Client: This site mixes exposed tryptophans and small hydrophobic side chains with charged ones, so a binder must cover greasy surface without stranding a charge away from water. The target is a DUF7673 domain-containing protein from Hyphomicrobiales.

Its sequence is: MDETTRAAFERLLTIARSDTGQSRRVADFILAWWNAMDLGGFDIADLFAVDEAIARDMATVFAYVASRPVAEYPEAYRTEIEDVIQQWRPDVWAKATEAV

The starting antibody Fv is: VH: EVQLVESGGGLVQPDGSLRLSCAVSGYKGDVEVFWNWIRQTPGKGLEWVASVDDDDDTSYNPSVKGRITISRDGSKNTFYLQMNSLRAEDTAVYYCAKLVSTIIGAVITVWGQGTLVTVSS VL: DIQLTQSPSSLSASVGDRVTITCRASKSYSDFYYSDANWYQQKPGRAPKLLIYATSKLVSGVPSRFSGSGSGTDFTLTISSLQPEDFATYYCQQWYDYRVTFGQGTKVEIK

The two are predicted to dock like this:
């Protein structure tokens, strides 16, 4: 992941870990990349419901993902992403934890 | 509490056949699960044999392909290992095992106690 | 396709020693779950017991002297201060592409 994409993703991750209406939409974006099947997809119309700087960072990350020749995931941020799951998908997290 | 109990082990002649059963109790069916057979020979450690999921999709270790079949009876919560054309190297303790796949990882959470299969004439 | 090689194959240690066991995958595969390693403890005549899942997550009831770490192809199980009940064989394991792979095991013996 190049530095521009990494910086954009880290800004988005910071926002997803806060507790605002935009934070939920940014969480939806991040979790759709991580595991849309279990965590839900991202509604493209939410680009109209976030600040322009946030939407630009989403576009930067999306362009990176679109350019990958094989599936790639932000595994280096697993701990932070799991915090986002616990915050915005608490029932899914609880079910997974109980299974183990 | 999920429990797995193997049965059907014993002494069998080379080129013979044997069917192992794993009885599953206490499972509610609320997560993605893969039912596995794993075998262990003296001194060689653990070797995965086969798996089957709740949709009856199967996977096999290439080393046993064509001789071994895993299958499942969901209504009875039982799954099976049919072993044909048995060889001396198939002598092992056979465990059934429950693997769960979740958003936090995929891991074997429950093992049976094992059943011994001995291939000798 | 992926092979797991544990190092060492066996070791002798005293109570109180720090023990480190490594597990190396022959390649890394980018999918949701197979970048992880799980660790199991097995005593003679018993089924394996899960200690650590998802590389570093400790199972409830497992003593905190056990820890796991790693990423990519290299994974480590550490016992910070070996206790008498820790003499056993340890296995690493990965799940990828619906297949299960085990390391060859590491036997931890009393010195």
């Amino acid at each position: 992941m190049d530095e521009t994409t990494r910086a954009a993703f880290e800004r988005l991750l910071t926002i997803a870990r806060s507790d605002t209406g935009q934070s939920r939409r940014v969480a939806d974006f991040i979790l759709a990349w991580w595991n849309a099947m279990d965590l839900g997809g991202f509604d493209i119309a939410d680009l109209f419901a976030v600040d322009e700087a946030i939407a630009r960072d989403m576009a930067t990350v999306f362009a990176y993902v679109a350019s990958r020749p094989v599936a790639e995931y932000p595994e280096a941020y697993r701990t932070e992403i799991e915090d986002v799951i616990q915050q915005w998908r608490p029932d899914v997290w609880a079910k997974a934890t109980e299974a183990v | 509490e999920v429990q797995l109990v193997e049965s059907g082990g014993g002494l069998v002649q080379p080129d013979g056949s044997l069917r192992l059963s794993c009885a599953v109790s206490g499972y509610k069916g609320d997560v993605e699960v893969f039912w596995n057979w794993i075998r262990q020979t003296p001194g060689k450690g653990l070797e995965w044999v086969a798996s089957v999921d709740d949709d009856d999709d199967t996977s096999y270790n290439p080393s046993v392909k064509g001789r071994i079949t895993i299958s499942r009876d969901g209504s009875k919560n039982t799954f099976y290992l049919q072993m044909n054309s048995l060889r001396a190297e198939d002598t092992a303790v056979y465990y059934c095992a429950k693997l769960v796949s979740t958003i936090i990882g995929a891991v074997i959470t429950v093992w049976g106690q094992g059943t011994l299969v001995t291939v000798s004439s | 396709d992926i092979q797991l090689t544990q190092s060492p194959s066996s070791l002798s240690a005293s109570v109180g020693d720090r023990v480190t066991i490594t597990c190396r995958a022959s390649k890394s595969y980018s999918d949701f779950y197979y970048s992880d390693a799980n660790w199991y403890q097995q005593k003679p005549g018993r089924a394996p017991k899960l200690l650590i899942y998802a590389t570093s997550k400790l199972v409830s009831g497992v003593p905190s002297r056990f820890s796991g770490s790693g990423s990519g192809t290299d994974f480590t199980l550490t016992i910070s201060s070996l206790q008498p009940e820790d003499f056993a064989t340890y296995y690493c394991q990965q799940w990828y592409d619906y297949r299960v792979t085990f390391g060859q095991g590491t036997k931890v013996e009393i010195k």

Consultant: The structures and binding effects here are all computed, and none is an experimental measurement. Binder residues are marked heavy or light and numbered sequentially along each chain.

Client: Does combining heavy Thr102 to Val, heavy Gly105 to Leu, light Ser30 to Glu and light Phe32 to Ile favour binding?

Consultant: It strongly disfavours predicted binding. Originally, heavy Thr102 rests on target Ala96 and light Phe32 on target Tyr73. The variant cannot be placed reliably, so contacts cannot identify the cause. The starting design remains the parent sequence, the one each new design builds on.

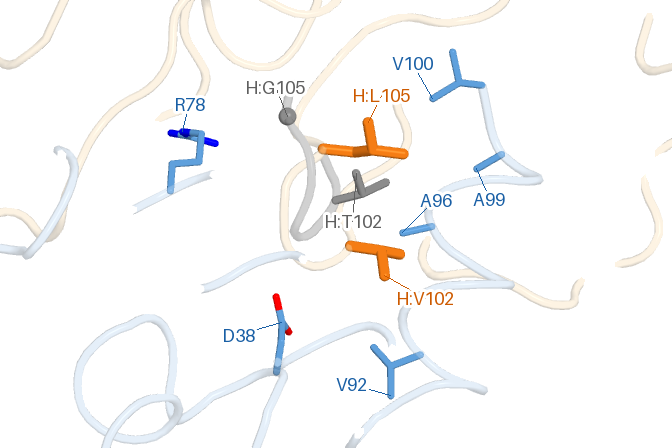
Heavy Thr102 to Val and Gly105 to Leu near target Arg78 and Ala96, with old side chains gray, new ones orange and target residues blue. In every panel, a dashed line is a polar contact in that particular model; the description keeps to bonds found in a majority of the models.

Client: Any binding penalty from heavy Ile103 to Leu with light Ser30 to Pro, Ser35 to Arg and Tyr53 to Asp?

Consultant: Yes, a large predicted one. Heavy Ile103 normally sits in a mostly hydrophobic patch around target Leu39, Val92 and Trp93, while light Tyr53 covers target Val100. Disturbing either could be costly, but no dependable structure emerges to tell.

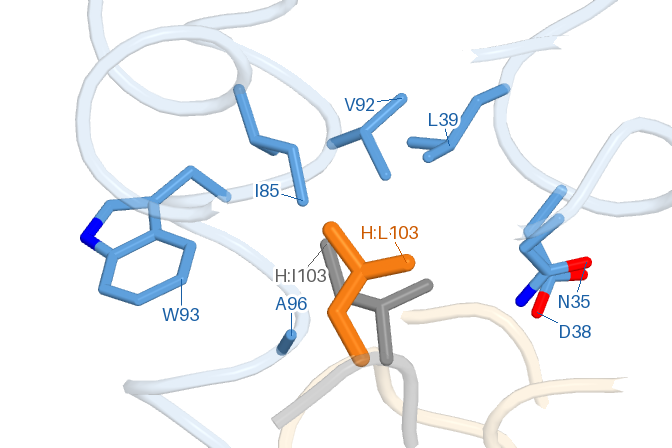
Heavy Ile103 to Leu near target Leu39, Val92 and Trp93.

Client: True or false: a design with light Tyr33 to Pro and Ser35 to Asn binds about as well as the parent sequence?

Consultant: False; it is predicted to bind better. Light residue 33 trades a hydrogen bond to target Asn35 for packing against target Trp34 and Tyr73, whose aromatic faces plausibly suit a proline ring. Light residue 35 only grazes target Glu75 either way. Their effects are not separated, and both substitutions carry forward.

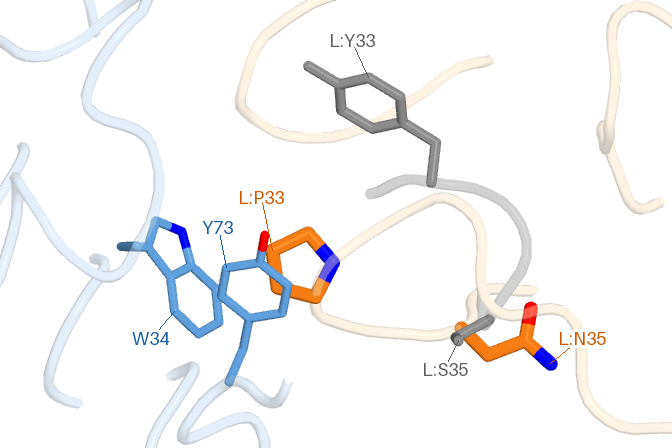
Light Tyr33 to Pro and Ser35 to Asn near target Trp34 and Tyr73, with the old binder overlaid on the new pose.

Client: Do heavy Val100 to Thr and Thr109 to Ile, with light Pro33 to Ser and Tyr53 to Asp, render the binder less effective?

Consultant: Yes, far less effective in the prediction. In the parent sequence, heavy Val100 meets target Ala99, and heavy Thr109 and light Tyr53 meet target Val100. Three substitutions add polarity at packing positions, which may hurt, but the variant's placement is too uncertain to say.

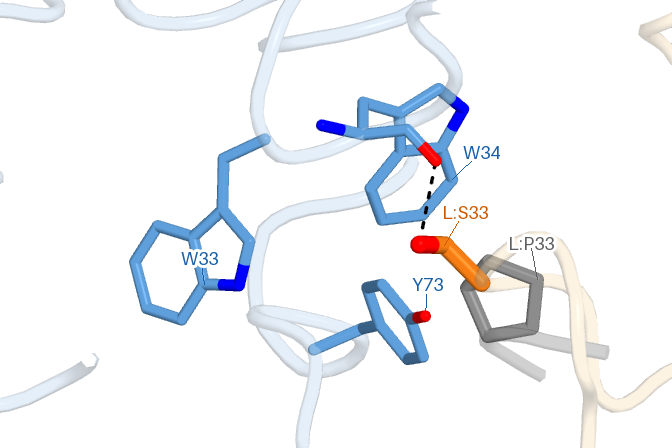
Light Pro33 to Ser near target Trp34 and Tyr73.

Client: Does heavy Ile103 to Gly alone favour or disfavour binding?

Consultant: It greatly disfavours modelled binding. Glycine gains a backbone hydrogen bond to target Asn35 but has no side chain to cover target Asp38, Leu39, Val92 and Trp93. Neighbouring heavy Ile104 also loses its backbone hydrogen bond to target Arg78, suggesting that heavy Ile103 anchors this loop, CDR-H3.

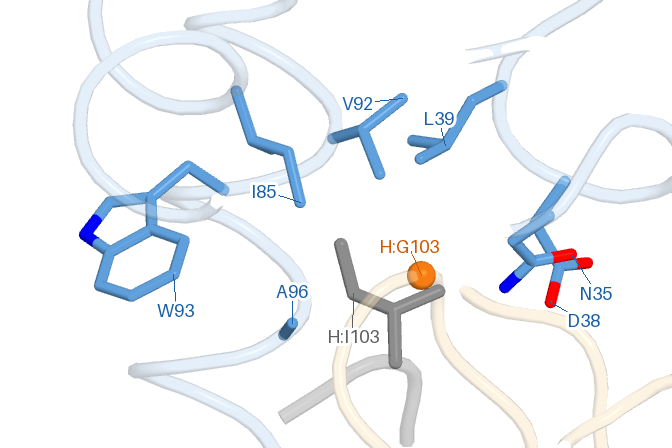
Heavy Ile103 to Gly near target Asn35, Leu39 and Trp93.

Client: Any penalty from heavy Asp30 to Leu, Thr102 to Ser and Ile104 to Leu, plus light Val59 to Lys?

Consultant: None; it's a predicted bonus, and all four join the parent sequence. Heavy Leu30 lies against target Glu98 and Ala99, where aspartate only brushes target Lys95. Light Lys59, unlike valine, reaches target Val100 and hydrogen-bonds to its backbone. Heavy Ser102 and Leu104 keep the earlier packing, though the backbone bond to target Arg78 goes. The new contacts may explain the gain, but no substitution earns individual credit.

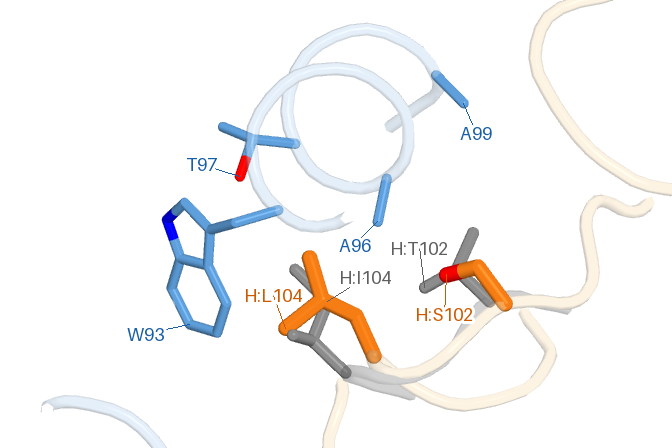
Heavy Ile104 to Leu and Thr102 to Ser near target Trp93, Ala96 and Thr97.

Client: Light Phe32 to Ser leaves binding about equal. True or false?

Consultant: False; computed binding improves, and the serine is kept. Phenylalanine has no stable contact in this parent sequence, and serine merely skims target Tyr73 and Glu75. However, light Tyr34 gains a hydrogen bond to target Asn35, and the heavy Leu104 backbone gains one to target Arg78. Removing an idle ring may let the loops settle.

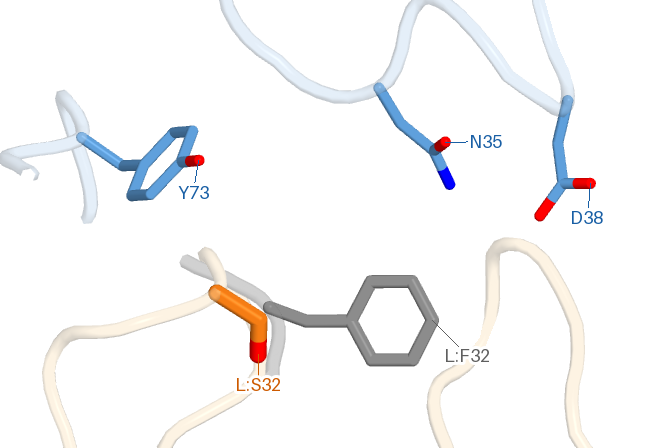
Light Phe32 to Ser near target Asn35 and Tyr73.

Client: Do light Ser30 to Leu, Pro33 to Ala, Asn35 to Trp and Lys59 to Leu make the binder less effective?

Consultant: Yes, it is expected to bind far worse. Light Ala33 swaps proline's aromatic packing for a backbone bond with target Ala71, and light Leu59 loses the hydrogen bond to target Val100. Light Leu30 and Trp35 find no steady partner, and bonds to target Trp34, Asn35 and Arg78 disappear.

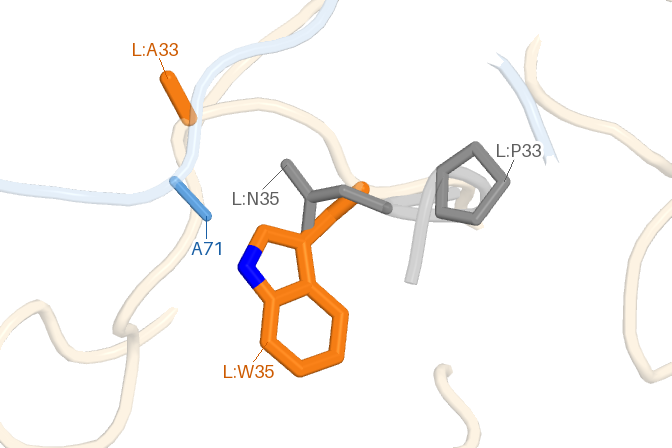
Light Pro33 to Ala and Asn35 to Trp near target Ala71, with the old binder overlaid on the new pose.

Client: Do heavy Ser102 to Tyr and Leu104 to Tyr favour binding?

Consultant: They sharply disfavour it in the prediction. The rings reach no new target residues, while the bond to target Arg78 is lost, heavy Leu30 leaves target Glu98 and Ala99, and heavy Ile103 leaves target Leu39. The added bulk probably displaces its neighbours.

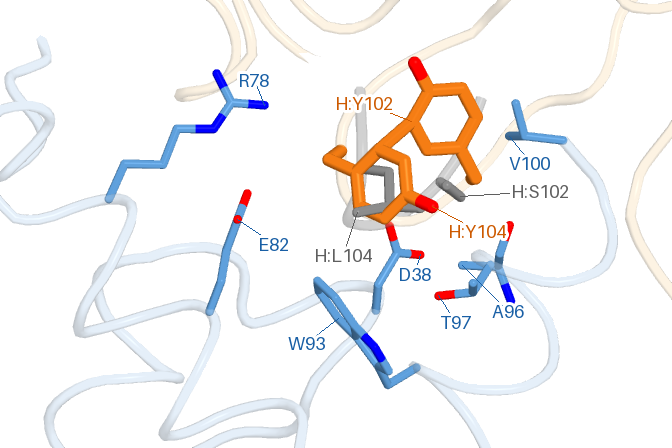
Heavy Ser102 to Tyr and Leu104 to Tyr near target Arg78, Trp93 and Ala96.

Client: Is there a penalty for heavy Ile103 to Met?

Consultant: Yes, a large one is predicted. Methionine still covers target Leu39, Val92 and Trp93, adds target Ile85 and loses target Ala96; packing on target Asp38 becomes a backbone hydrogen bond. These contacts hardly explain the drop, though isoleucine's stiffer, branched shape may matter.

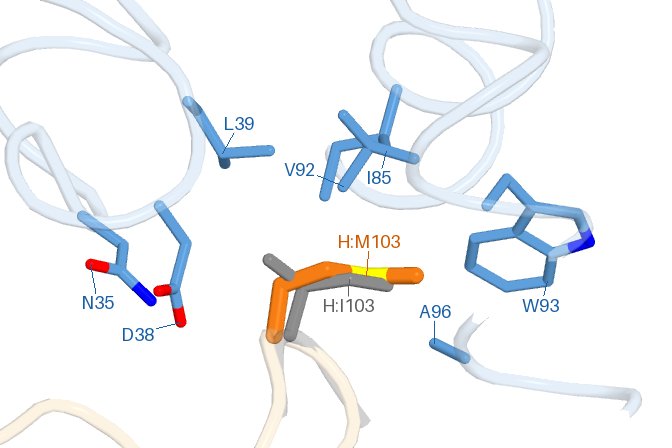
Heavy Ile103 to Met near target Asp38, Ile85 and Trp93.

Client: With light Ser32 to Ile and Pro33 to His, binding stays about the same. True?

Consultant: False; modelled binding is worse. Light Ile32 only grazes target Tyr73. Histidine keeps proline's contact with that tyrosine and bonds to the target Trp34 backbone, but hydrogen bonds to target Asn35 and Arg78 vanish elsewhere, perhaps outweighing the new one.

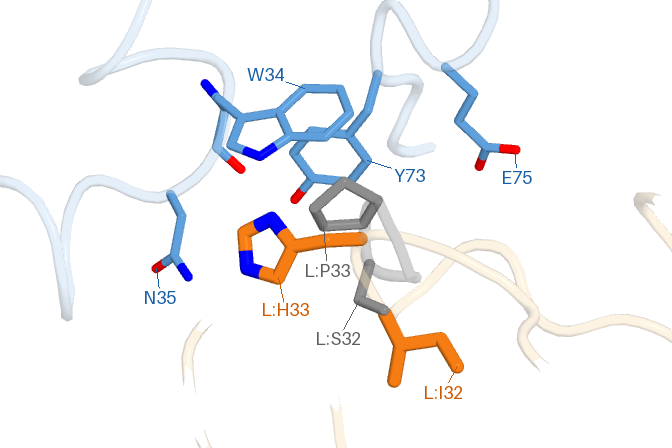
Light Pro33 to His and Ser32 to Ile near target Trp34, Asn35 and Tyr73.

Client: Is the binder less effective with heavy Gly105 to Ile and light Ser32 to Asp, Pro33 to Val and Tyr53 to Ile?

Consultant: Yes, predicted binding is far worse. Heavy Gly105 lies close to target Arg78 and light Ser32 to target Glu75, so crowding and charge repulsion are possible. Without a trustworthy bound structure, both remain guesses.

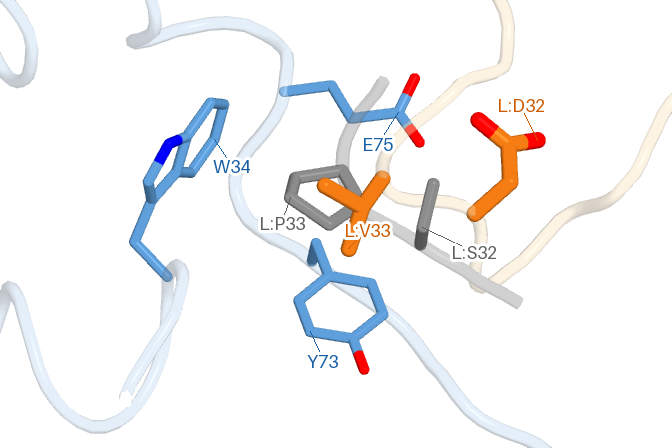
Light Pro33 to Val and Ser32 to Asp near target Trp34, Tyr73 and Glu75, with the variant overlaid on the earlier pose.

Client: Does heavy Ser102 to Gly with light Asp36 to Ser favour or disfavour binding?

Consultant: It strongly disfavours computed binding. Glycine gives up packing on target Ala96, and light Ser36 cannot replace aspartate's salt bridge to target Arg78. New light-chain contacts with target Trp34, Tyr73 and Glu75 apparently fail to compensate.

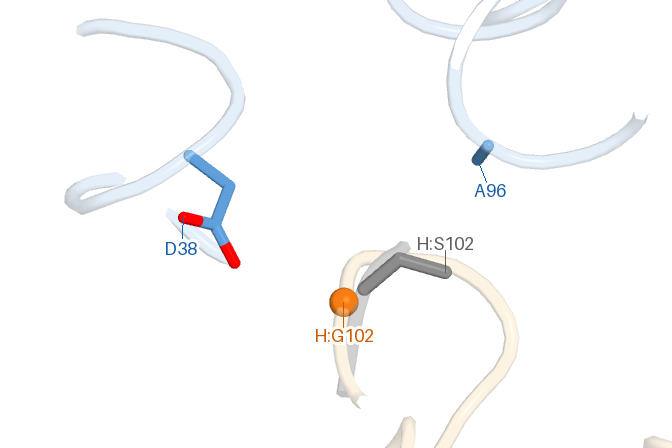
Heavy Ser102 to Gly near target Asp38 and Ala96.

Client: Any cost to heavy Leu30 to Ile with heavy Ser102 to Asp?

Consultant: Yes, a predicted penalty. Heavy residue 30 shifts from target Glu98 and Ala99 to target Lys95. Aspartate still meets target Ala96, but its charge may sit poorly near target Asp38. Either substitution could be responsible.

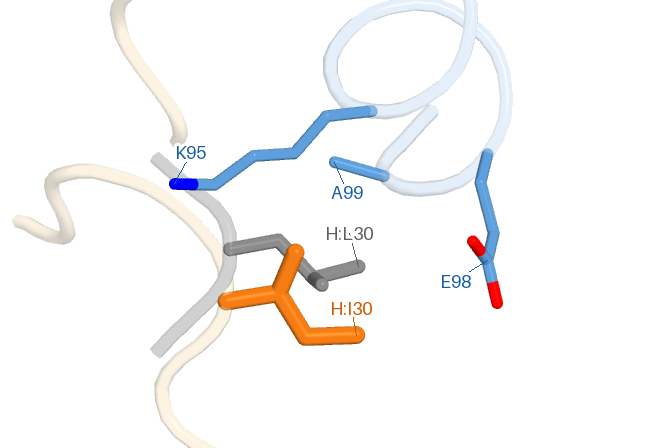
Heavy Leu30 to Ile near target Lys95, Glu98 and Ala99.

Client: True or false: heavy Ser102 to Ile alone makes little difference?

Consultant: False; the variant is expected to bind worse. Contact with target Ala96 persists and heavy Leu104 gains target Thr97, but heavy Leu30 loses target Glu98 and Ala99. A bulkier side chain here may shift the adjacent loop.

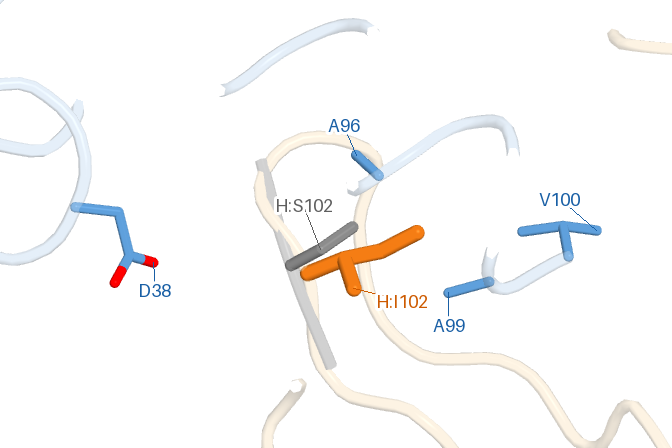
Heavy Ser102 to Ile near target Ala96 and Ala99.

Client: Does light Asp31 to Thr render the binder less effective?

Consultant: Yes, according to the prediction. Aspartate only brushes target Ala71 and Tyr73, and threonine only the latter. The cost may be indirect, since heavy Leu104 loses its backbone bond to target Arg78.

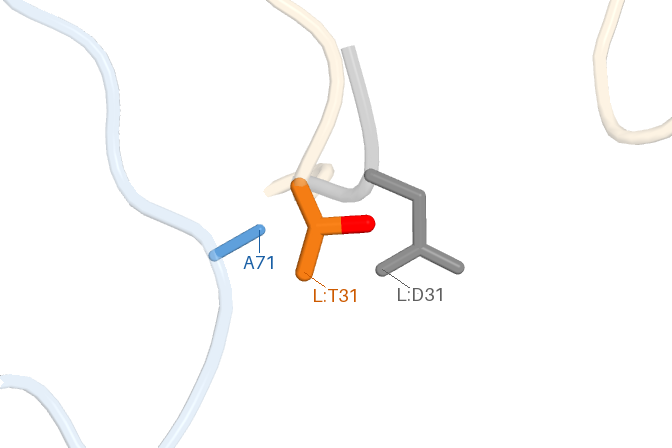
Light Asp31 to Thr near target Ala71.

Client: Which design is best overall?

Consultant: The one combining heavy Leu30, Ser102 and Leu104 with light Ser32, Pro33, Asn35 and Lys59. It is predicted to bind far better than the start, with a confidently modelled interface.

Its sequence is: VH: EVQLVESGGGLVQPDGSLRLSCAVSGYKGLVEVFWNWIRQTPGKGLEWVASVDDDDDTSYNPSVKGRITISRDGSKNTFYLQMNSLRAEDTAVYYCAKLVSSILGAVITVWGQGTLVTVSS VL: DIQLTQSPSSLSASVGDRVTITCRASKSYSDSPYNDANWYQQKPGRAPKLLIYATSKLKSGVPSRFSGSGSGTDFTLTISSLQPEDFATYYCQQWYDYRVTFGQGTKVEIK

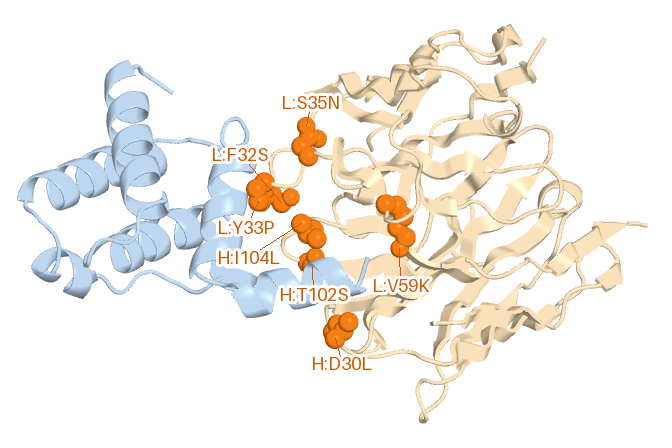
The whole final complex, target pale blue and binder pale orange, with side chains that differ from the start as orange spheres.

Client: What does this target want from a binder?

Consultant: The predictions favour an aliphatic centre: isoleucine at heavy 103, rather than glycine or methionine, against target Leu39, Val92 and Trp93, flanked by heavy Leu104 and a small serine at heavy 102. On the light chain, they favour Ser32 over phenylalanine, Asp31 over threonine, and Pro33 against the target's aromatic rings, with light Tyr34 supplying hydrogen bonds.

Around that centre, the favoured design pairs light Asp36 with target Arg78 and light Lys57 with target Glu82, while heavy Leu30 and light Lys59 hold the target's C-terminal end. The predictions argue against bulk at heavy 102 and, less certainly because those substitutions come in groups, against enlarging heavy Gly105 or replacing light Pro33, Asp36 or Tyr53.